# Mutating an antibody Fv against a DUF503 protein

The antibody covered a patch of helices and loops, rich in charged side chains, on a DUF503 domain-containing protein from a Chloroflexota bacterium.

Target sequence: MTVVTVLTVELLIFESASLKDKRSVVRSVLQRTRNKFGVAAAEVDDQDDRTRAKLAFAAISSDSQISHANAQKVIEFLERERLDCQLGEVSTETFSL

Starting Fv: VH: EVQLVESGGGLVQPGGSLRLSCAASGFTISNKSMSWVRQAPGKGLEWVATIGRNPKFIYYLDSVKGRFTISRDSSKNTLYLQMNSLRAEDTAVYYCAPGINGAFEYWGQGTLVTVSS VL: DIQMTQSPSSLSASVGDRVTITCKASQNVYNLLAWYQQKPGKAPKTLIYLADILHTGVPSRFSGSGSGTDFTLTISSLQPEDFATYFCLQSDGKVLTFGQGTKVEIK

Folding the sequences together gives this model.
């Protein structure tokens, strides 16, 4: 069985002075979440907005508890971000394939 | 205008306690990650502790774990550092600083803590 | 913990010189690297954040580069007000670490 948990988040980058600054923050978040948690990650909306980003992550497993736990680890990581951004809206959805 | 005013430093004997305060104005401290950074006389900068926007996320320098407690009071817009079991190597100027974009955005003027017999 | 090693520990330079300071992380810190300037008796000032973005009001003679483990601060034409100590900071880990500092002195 293949289970995928899709996590969609809004990031708020309140102190961004430019679109370059926002894109630097987003690139860093995507790289760190991929490397630390082994998830697929992408910016999926609001690419031209200086102060917000819509990100999506996908955790794949044979076990729904594991895919949910991995998505939760990403949420907790984003919540603790001390220097880059604030976590906004969060949604998850799990699919059996 | 953002201002950060550290206070509560002073001379204390080894094993003693101090509570540092950092009064903030021009921003709401609960909206930012807040840190203490120290600098021993003639030495470099050393990060001490951080409390996140979510106060469940607290991190300490290993050498101060169990002795120092970072906290904040949002109603007073003030960050605290409770320092117990002080040692000579804790002697430093202590700065508070909010974090943004992978850096400390502003720094206070610092408050001196001297731990000496 | 992530260790940050700055090079050199000190340097002597003349006004107008190009100055390069490096910082090496013991593991990948992505672009989560900042540079600070500190003059004696003063609090540090932020120069550069996210490896290569100038903080507001910082003169354009300052620039940062690098990613991952190797980072460089460059002052393209040293000015009298640039004689100070410079620190890098990594902010990827739960524990933040500064480099040991680089003192830039007049020759």
């Amino acid at each position: 069985m293949t289970v995928v948990t899709v996590l969609t988040v809004e990031l708020l980058i309140f102190e961004s002075a430019s679109l370059k600054d926002k894109r630097s923050v987003v690139r860093s978040v995507l790289q760190r979440t991929r490397n630390k948690f082994g998830v697929a990650a992408a910016e999926v909306d609001d690419q031209d907005d200086r102060t917000r980003a819509k990100l999506a992550f996908a955790a794949i497993s044979s076990d729904s508890q594991i895919s949910h736990a991995n998505a939760q680890k990403v949420i907790e990581f984003l919540e603790r971000e001390r220097l880059d951004c604030q976590l906004g809206e969060v949604s998850t959805e799990t699919f059996s394939l | 205008e953002v201002q950060l005013v550290e206070s509560g430093g002073g001379l204390v004997q080894p094993g003693g306690s101090l509570r540092l305060s950092c009064a903030a104005s021009g921003f709401t401290i609960s909206n930012k990650s807040m840190s203490w950074v120290r600098q021993a006389p003639g030495k470099g900068l050393e990060w001490v502790a951080t409390i996140g926007r979510n106060p469940k996320f607290i991190y300490y320098l290993d050498s101060v774990k169990g002795r120092f407690t970072i906290s904040r009071d949002s109603s007073k817009n003030t960050l605290y550092l409770q320092m117990n079991s002080l040692r000579a190597e804790d002697t430093a100027v202590y700065y508070c600083a909010p974090g943004i974009n992978g850096a400390f955005e502003y720094w206070g003027q610092g408050t001196l803590v001297t731990v000496s017999s | 913990d992530i260790q940050m090693t700055q090079s050199p520990s000190s340097l002597s330079a003349s006004v107008g010189d190009r100055v390069t300071i490096t910082c090496k992380a013991s593991q990948n810190v992505y672009n989560l690297l900042a540079w600070y300037q500190q003059k004696p008796g003063k609090a540090p000032k932020t120069l550069i954040y996210l490896a290569d973005i100038l903080h507001t009001g910082v003169p354009s003679r300052f620039s940062g580069s690098g990613s991952g483990t190797d980072f460089t601060l460059t002052i393209s034409s040293l000015q009298p007000e640039d004689f100070a100590t410079y620190f890098c900071l990594q902010s990827d880990g739960k524990v933040l670490t500064f480099g040991q500092g680089t003192k830039v002195e007049i020759k």

Numbering is sequential along each chain, and residues without a VH or VL label belong to the target. At the start, VH lay along the stretch from E79 to Q86 and reached E15. VL followed the helical surface from D21 to K36 and also met R80 and R82.

Each step mutated the best design so far, called the reference. All structures and outcomes were computed, with no experimental confirmation.

## Step 1: VL S91G

Following VL S91G, in CDR-L3, the complex showed impaired predicted binding. Serine had only grazed R82 and L83, and glycine kept no lasting contact. VH N101 and VH G102 also lost their backbone hydrogen bonds with L83, suggesting that the serine helped position the neighbouring CDR-H3. The starting design remained the reference.

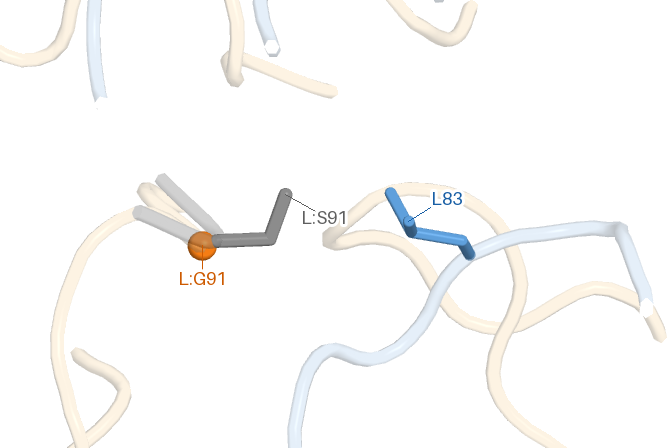
VL S91G beside target L83, with the old side chain in gray, the new one in orange and the target in blue. Throughout, dashed lines are the polar contacts of just the one model drawn; the text follows the consensus of the predictions, so the two can differ.

## Step 2: VH A103K

Put simply, VH A103K was predicted to make the binder stick far less tightly, and it was dropped. This CDR-H3 alanine had lightly touched L83. The lysine variant could not be placed reliably on the target, so its contacts offered no explanation. A long, charged side chain may not have fitted where a methyl group had.

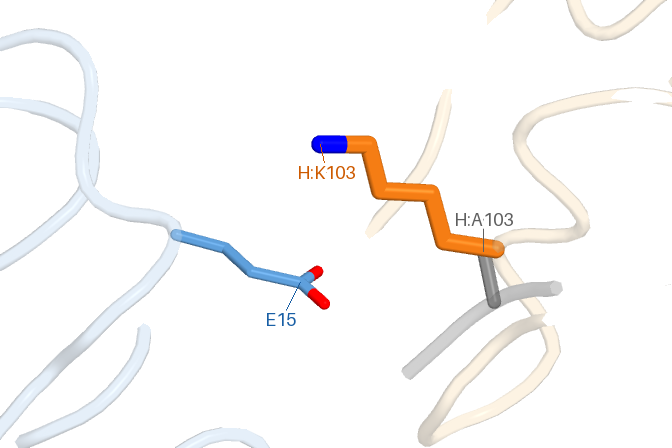
VH A103K with target E15.

## Step 3: VH I100Y

What VH I100Y produced was tighter modelled binding, and the variant became the reference. Isoleucine at this CDR-H3 position had rested against E15, whereas tyrosine lay against D84 and hydrogen-bonded to D21. A ring tipped with a hydroxyl plausibly suited these acidic neighbours by offering both surface and a donor.

VH E105 no longer sat near the like-charged E15, and VL Y49 and VL I53 gained packing against D21 and K20, respectively. The backbone bonds to L83 lost in step 1 disappeared here too, so they were apparently dispensable.

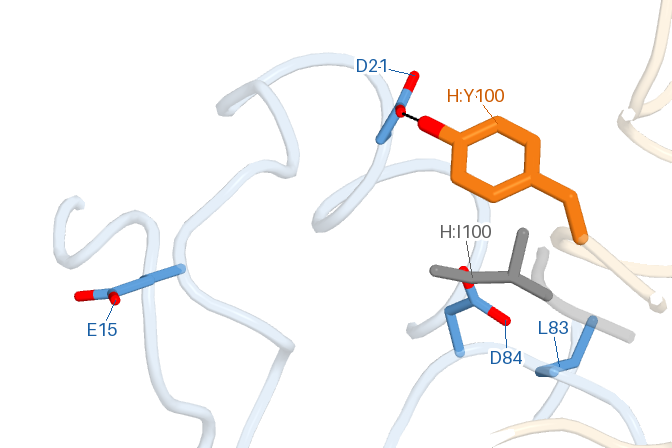
VH I100Y among target E15, D21, L83 and D84.

## Step 4: VL S91R

By the model's reckoning, the VL S91R variant was a far weaker binder than the reference. The serine backbone had been hydrogen-bonded to R82, and arginine instead put a positive charge beside that positive residue. VL I53 also left D21. Repulsion was a likely contributor, and with glycine also unfavourable, the position seemed to prefer a small side chain. Serine stayed.

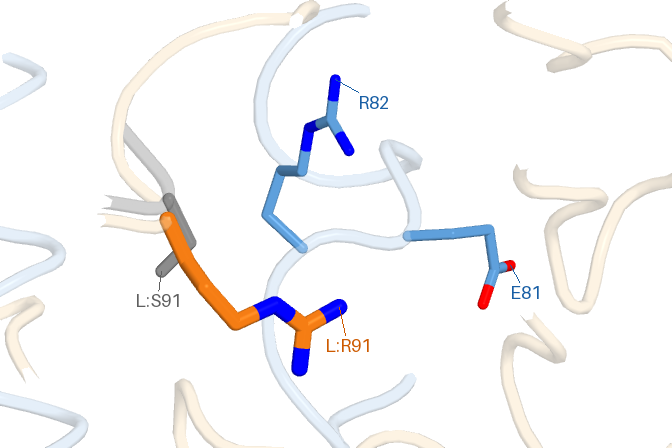
VL S91R near target E81 and R82.

## Step 5: VL L32Q

The complex with the VL L32Q variant was predicted to hold about as tightly as the reference. In CDR-L1, glutamine kept leucine's packing against R32 and added hydrogen bonds to S28 and R32. VH N101 gained a backbone bond with R82, while VL I53 lost touch with K20. The new bonds may only have repaid the cost of stripping water from the amide. Leucine was retained.

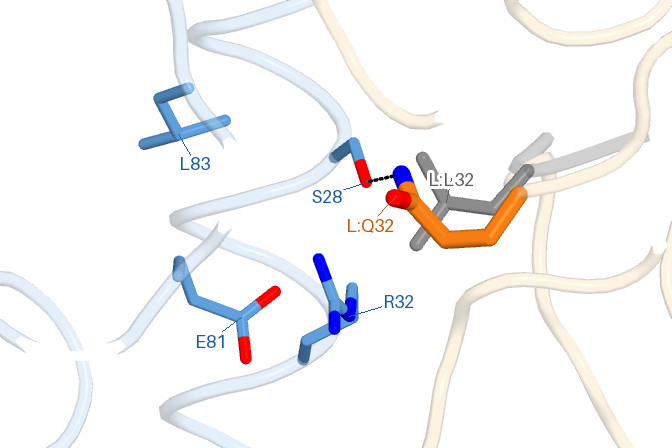
VL L32Q with target S28, R32, E81 and L83.

## Step 6: VH N101L

Following VH N101L, the complex showed improved computed binding, and the mutation joined VH I100Y in the reference. The CDR-H3 asparagine had hydrogen-bonded to the backbone of D84. Leucine settled against D21 and V25 while bonding to D84 through its own backbone. Covering the nonpolar V25 probably helped.

Elsewhere, VH S33 gained a hydrogen bond to D84, VH T50 bonded to R82 and VH R53 met Q86, although VL I53 lost contact with D21.

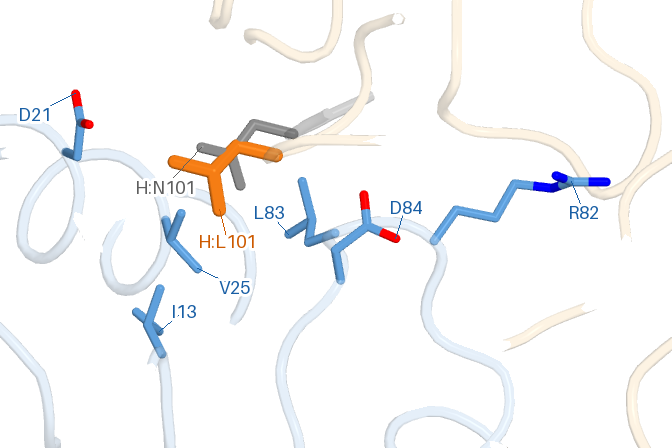
VH N101L among target I13, D21, V25, R82, L83 and D84.

## Step 7: VL N31Q + VL L96M

In short, VL N31Q + VL L96M made the modelled binder stick far less tightly, and neither was kept. The CDR-L1 asparagine had hydrogen-bonded to S24 and S28, whereas the longer glutamine merely brushed R27, S28 and Q31. Methionine in CDR-L3 lay against R82 as leucine had, but VH T50 and VH Y59 lost their contacts with that arginine. Losing the asparagine's bonds was a plausible cause, although neither mutation was tested alone.

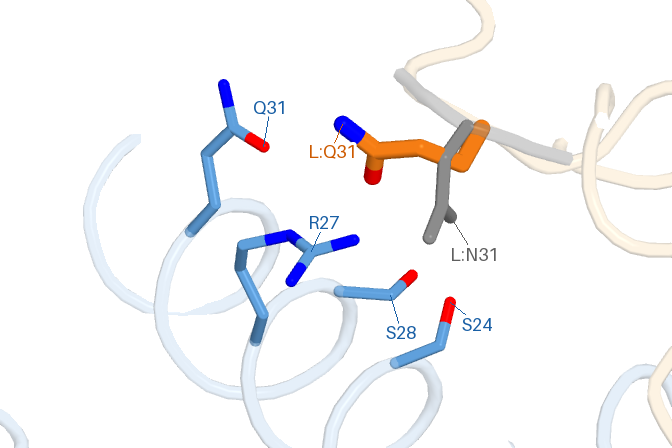
VL N31Q beside target S24, R27, S28 and Q31.

## Step 8: VH F57W

What VH F57W produced was essentially unaltered predicted binding. Phenylalanine in CDR-H2 had covered E79 and R80, while tryptophan met only R80. The bonds from VH T50 to R82 and from VH L101 to D84 also went, as did the contact between VH R53 and Q86. The contacts did not explain why these losses were tolerated. The reference was unchanged.

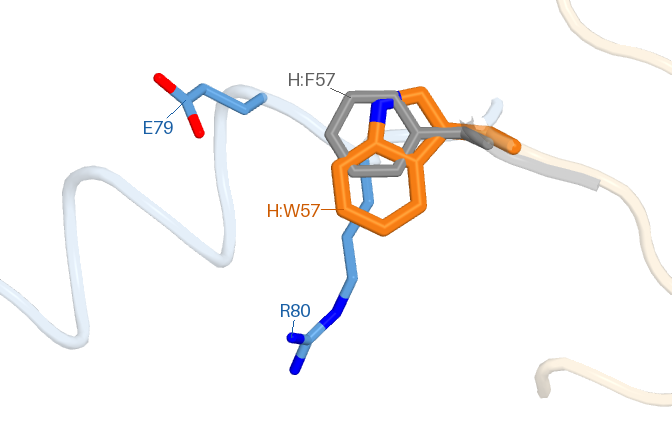
VH F57W with target E79 and R80.

## Step 9: VL L50R

By the model's estimate, the VL L50R variant was a weaker binder than the reference and was set aside. The CDR-L2 leucine had skimmed D21, S24 and V25. Arginine pressed against S24 and V25 and hydrogen-bonded to S28 and the S24 backbone. However, VL N31 lost its own bond to S28, and VH contacts with R82 and Q86 dropped away. The arginine may have displaced better interactions than it supplied.

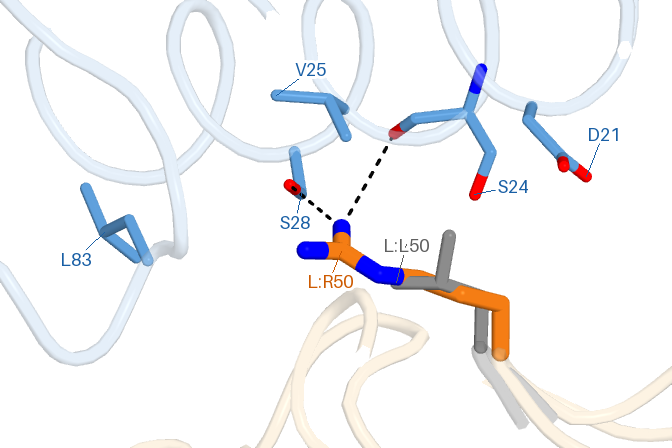
VL L50R among target D21, S24, V25, S28 and L83.

## Step 10: VL I53W

The complex with the VL I53W variant was computed to hold far less tightly than the reference. Isoleucine in CDR-L2 had touched K20, and tryptophan spread across K20, D21 and S24. Meanwhile VH L101 came off V25, VL N31 lost its bond to the S24 backbone, and VH T50 released R82. The bulky ring probably shifted the fit along the helix. Isoleucine stayed.

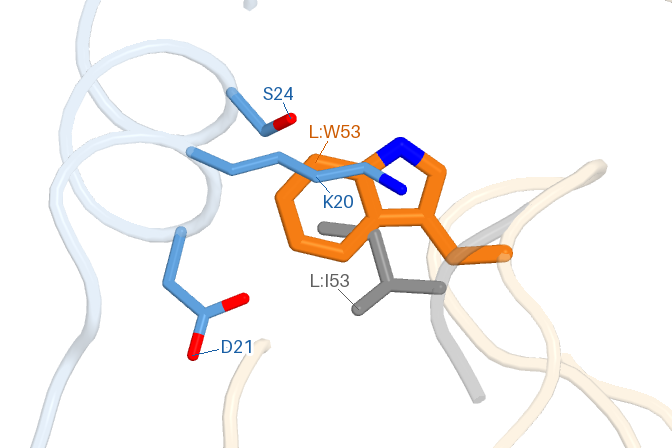
VL I53W beside target K20, D21 and S24.

## Step 11: VH S33F

Following VH S33F, predicted binding was impaired, and the mutation was discarded. This CDR-H1 serine had hydrogen-bonded to D84 through side chain and backbone. Phenylalanine gave up those bonds and leaned on R82. Backbone bonds from VH Y100 to D84 and from VL D92 to R32 also vanished, along with the VH L101 contact on V25. A small hydroxyl apparently suited the D84 carboxylate better than a nonpolar ring.

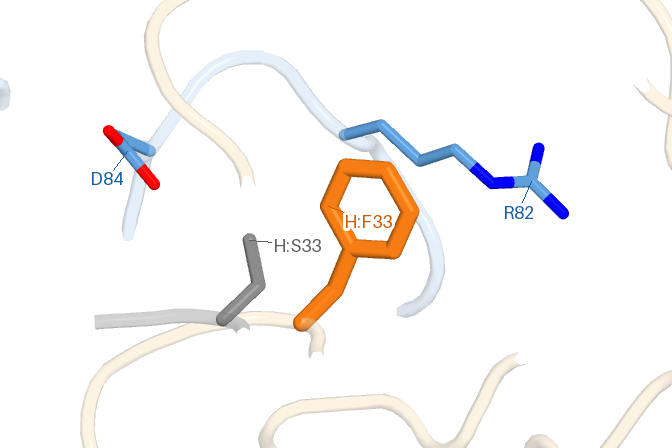
VH S33F with target R82 and D84.

## Step 12: VH F57Y + VL D92E

Put simply, VH F57Y + VL D92E was predicted to make the binder stick more tightly, and both entered the reference. In CDR-H2, tyrosine hydrogen-bonded to E79 and lay against E79 and E81, where phenylalanine had covered E79 and R80. In CDR-L3, glutamate preserved aspartate's salt bridges with R32 and K36 and its backbone bond to R32, and added packing against R32.

VH Y100 also reached F14, while VH T50 lost its bond to R82. The added hydroxyl and the longer acid could each have helped, but their contributions were not separated.

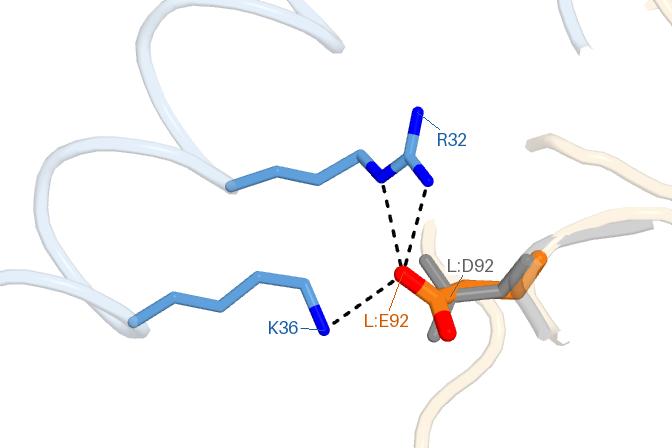
VL D92E beside target R32 and K36.

## Step 13: VH G52N

VH G52N left modelled binding about where it had been. The CDR-H2 glycine had made only glancing contact with E81, and asparagine hydrogen-bonded to the backbone of R80 and E81. As in step 5, extra polar bonds brought no clear gain, perhaps because they replaced comparable bonds to water. Glycine remained in the reference.

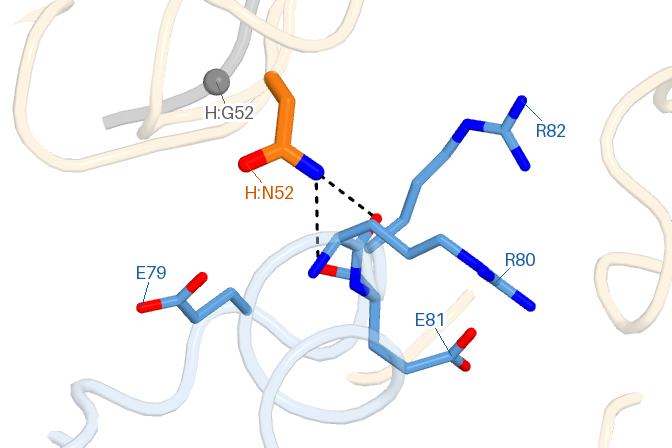
VH G52N alongside target E79, R80, E81 and R82.

## Step 14: VH G99N

By the model's reckoning, the VH G99N variant was a weaker binder than the reference and was not carried forward. Glycine in CDR-H3 had grazed F14 and D84, and asparagine touched R82 and D84 just as faintly. VH N31 and VH R53 gained contact with F14, the latter also with D84, while VL N31 lost its bond to the S24 backbone. These changes did not clearly explain the result; the loop may have depended on glycine's backbone freedom.

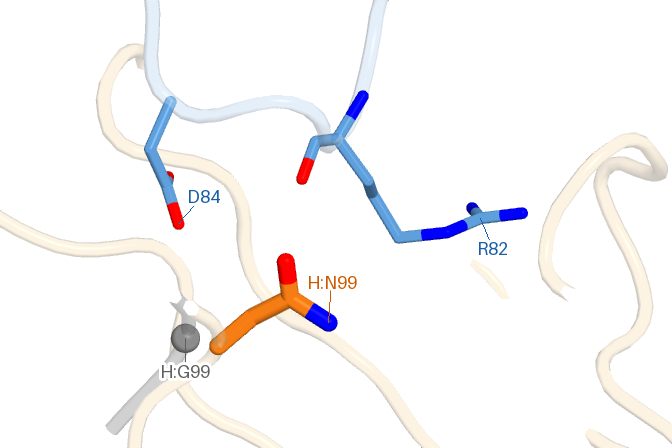
VH G99N near target R82 and D84.

## Step 15: VH L101R

The complex with the VH L101R variant was expected to hold less tightly than the reference. Leucine had nestled against F14, D21 and V25. Arginine kept V25, formed a salt bridge with D21 and hydrogen-bonded to the F14 backbone. Polar contacts appeared elsewhere with E15 and E81, but VH Y100 left F14, VL I53 left K20 and VL E92 lost its backbone bond to R32. Having outperformed both asparagine and arginine, leucine stayed, probably because this spot favoured nonpolar packing.

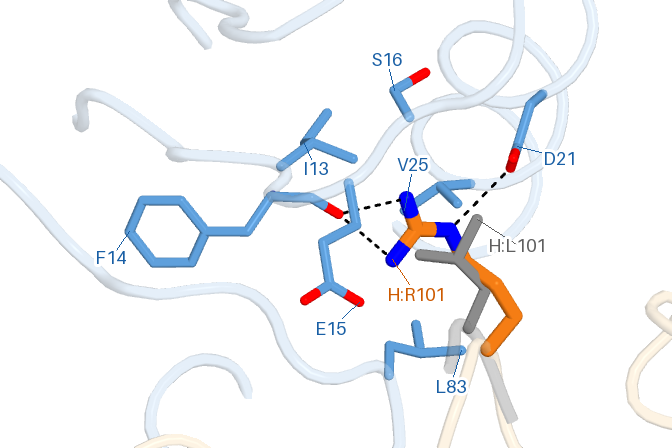
VH L101R with target residues including F14, E15, D21 and V25.

## Step 16: VH G52R

Following VH G52R, the complex showed impaired computed binding, so glycine was kept. In place of glycine's faint contact with E81, arginine lay against the like-charged R82. VH Y57 lost its bond to E79, and packing disappeared between VH Y59 and R82 and between VL E92 and R32. Since asparagine had been tolerated here, arginine's charge or length was the likely problem.

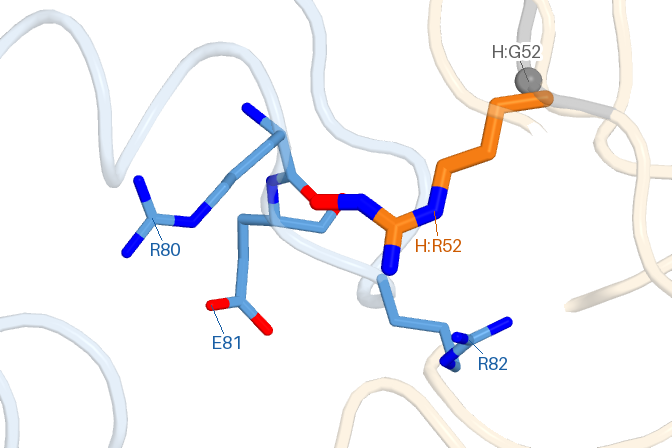
VH G52R beside target R80, E81 and R82.

## Step 17: VL L50I + VL G93D

In plain terms, VL L50I + VL G93D made the binder stick less tightly in the prediction, and neither was adopted. Isoleucine in CDR-L2 rested on S24, where leucine had only skimmed the helix, and VL I53 regained D21. Aspartate in CDR-L3 kept glycine's backbone bond to R82. The contacts did not account for the decline, and it could not be assigned to either mutation.

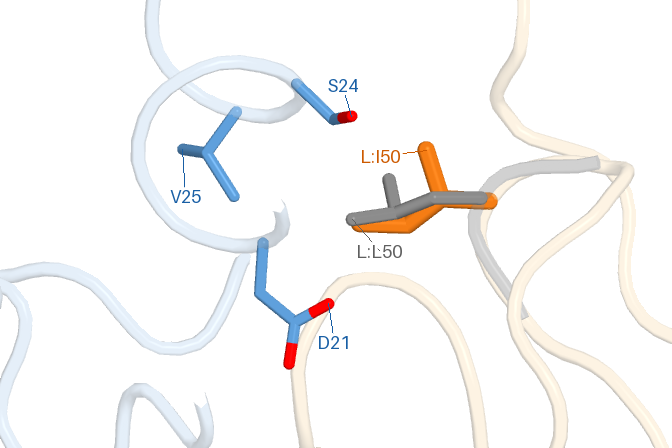
VL L50I with target D21, S24 and V25.

## Step 18: VH L101Y + VL Y49A

What VH L101Y + VL Y49A produced was weaker predicted binding, leaving the reference unchanged. The new CDR-H3 tyrosine kept V25 but traded leucine's contacts with F14 and D21 for packing against E15 and hydrogen bonds to the E15 and S16 backbone. In the VL framework, alanine lost the old tyrosine's packing and hydrogen bond with D21. Among other shifts, VH Y100 also stopped bonding to D21. The loosened hold on that aspartate was a plausible cause, though either mutation could have been responsible.

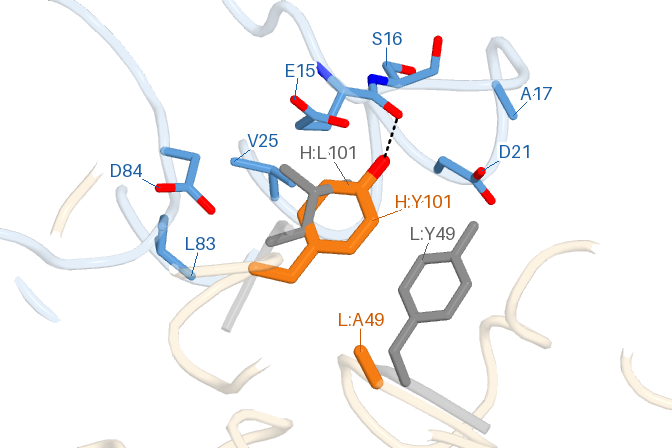
VH L101Y + VL Y49A with target residues including E15, S16, D21 and V25.

## The resulting design

The best design was the reference set in step 12, carrying VH F57Y + VH I100Y + VH N101L + VL D92E. It was predicted to bind far better than the starting Fv, and its interface was modelled with confidence.

Final Fv: VH: EVQLVESGGGLVQPGGSLRLSCAASGFTISNKSMSWVRQAPGKGLEWVATIGRNPKYIYYLDSVKGRFTISRDSSKNTLYLQMNSLRAEDTAVYYCAPGYLGAFEYWGQGTLVTVSS VL: DIQMTQSPSSLSASVGDRVTITCKASQNVYNLLAWYQQKPGKAPKTLIYLADILHTGVPSRFSGSGSGTDFTLTISSLQPEDFATYFCLQSEGKVLTFGQGTKVEIK

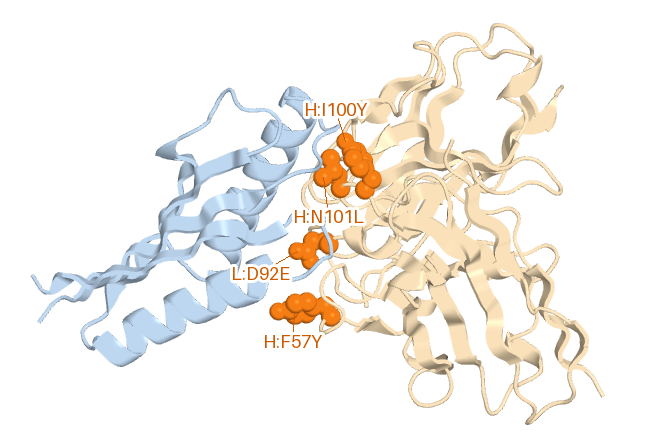
The whole final complex, with the target in pale blue, the binder in pale orange and the side chains that differ from the start as orange spheres.

## What this target wanted from a binder

In CDR-H3, the predictions favoured an aromatic hydrogen-bond donor at VH 100, reaching F14 and D21, and a nonpolar leucine at VH 101, covering F14, D21 and V25. Hydroxyls repeatedly partnered the target's acids: VL Y49 with D21, VH S33 with D84 and VH Y57 with E79. Along the helix, the favoured design placed a short amide at VL 31 against S24 and S28, tyrosine at VL 30 against Q31, R32 and N35, and an acid at VL 92 against R32 and K36. The gain from VH Y57 and VL E92 was seen only as a pair. R82 was held by VH Y59, VL L96 and the CDR-L3 backbone.

The predictions disfavoured arginine near R82, at VL 91 or VH 52, and larger side chains at VH 33, VH 99, VH 103 and VL 53. They also disfavoured removing the serine side chain at VL 91. Extra hydrogen bonds or salt bridges did not reliably improve modelled binding, especially when established contacts were lost in exchange.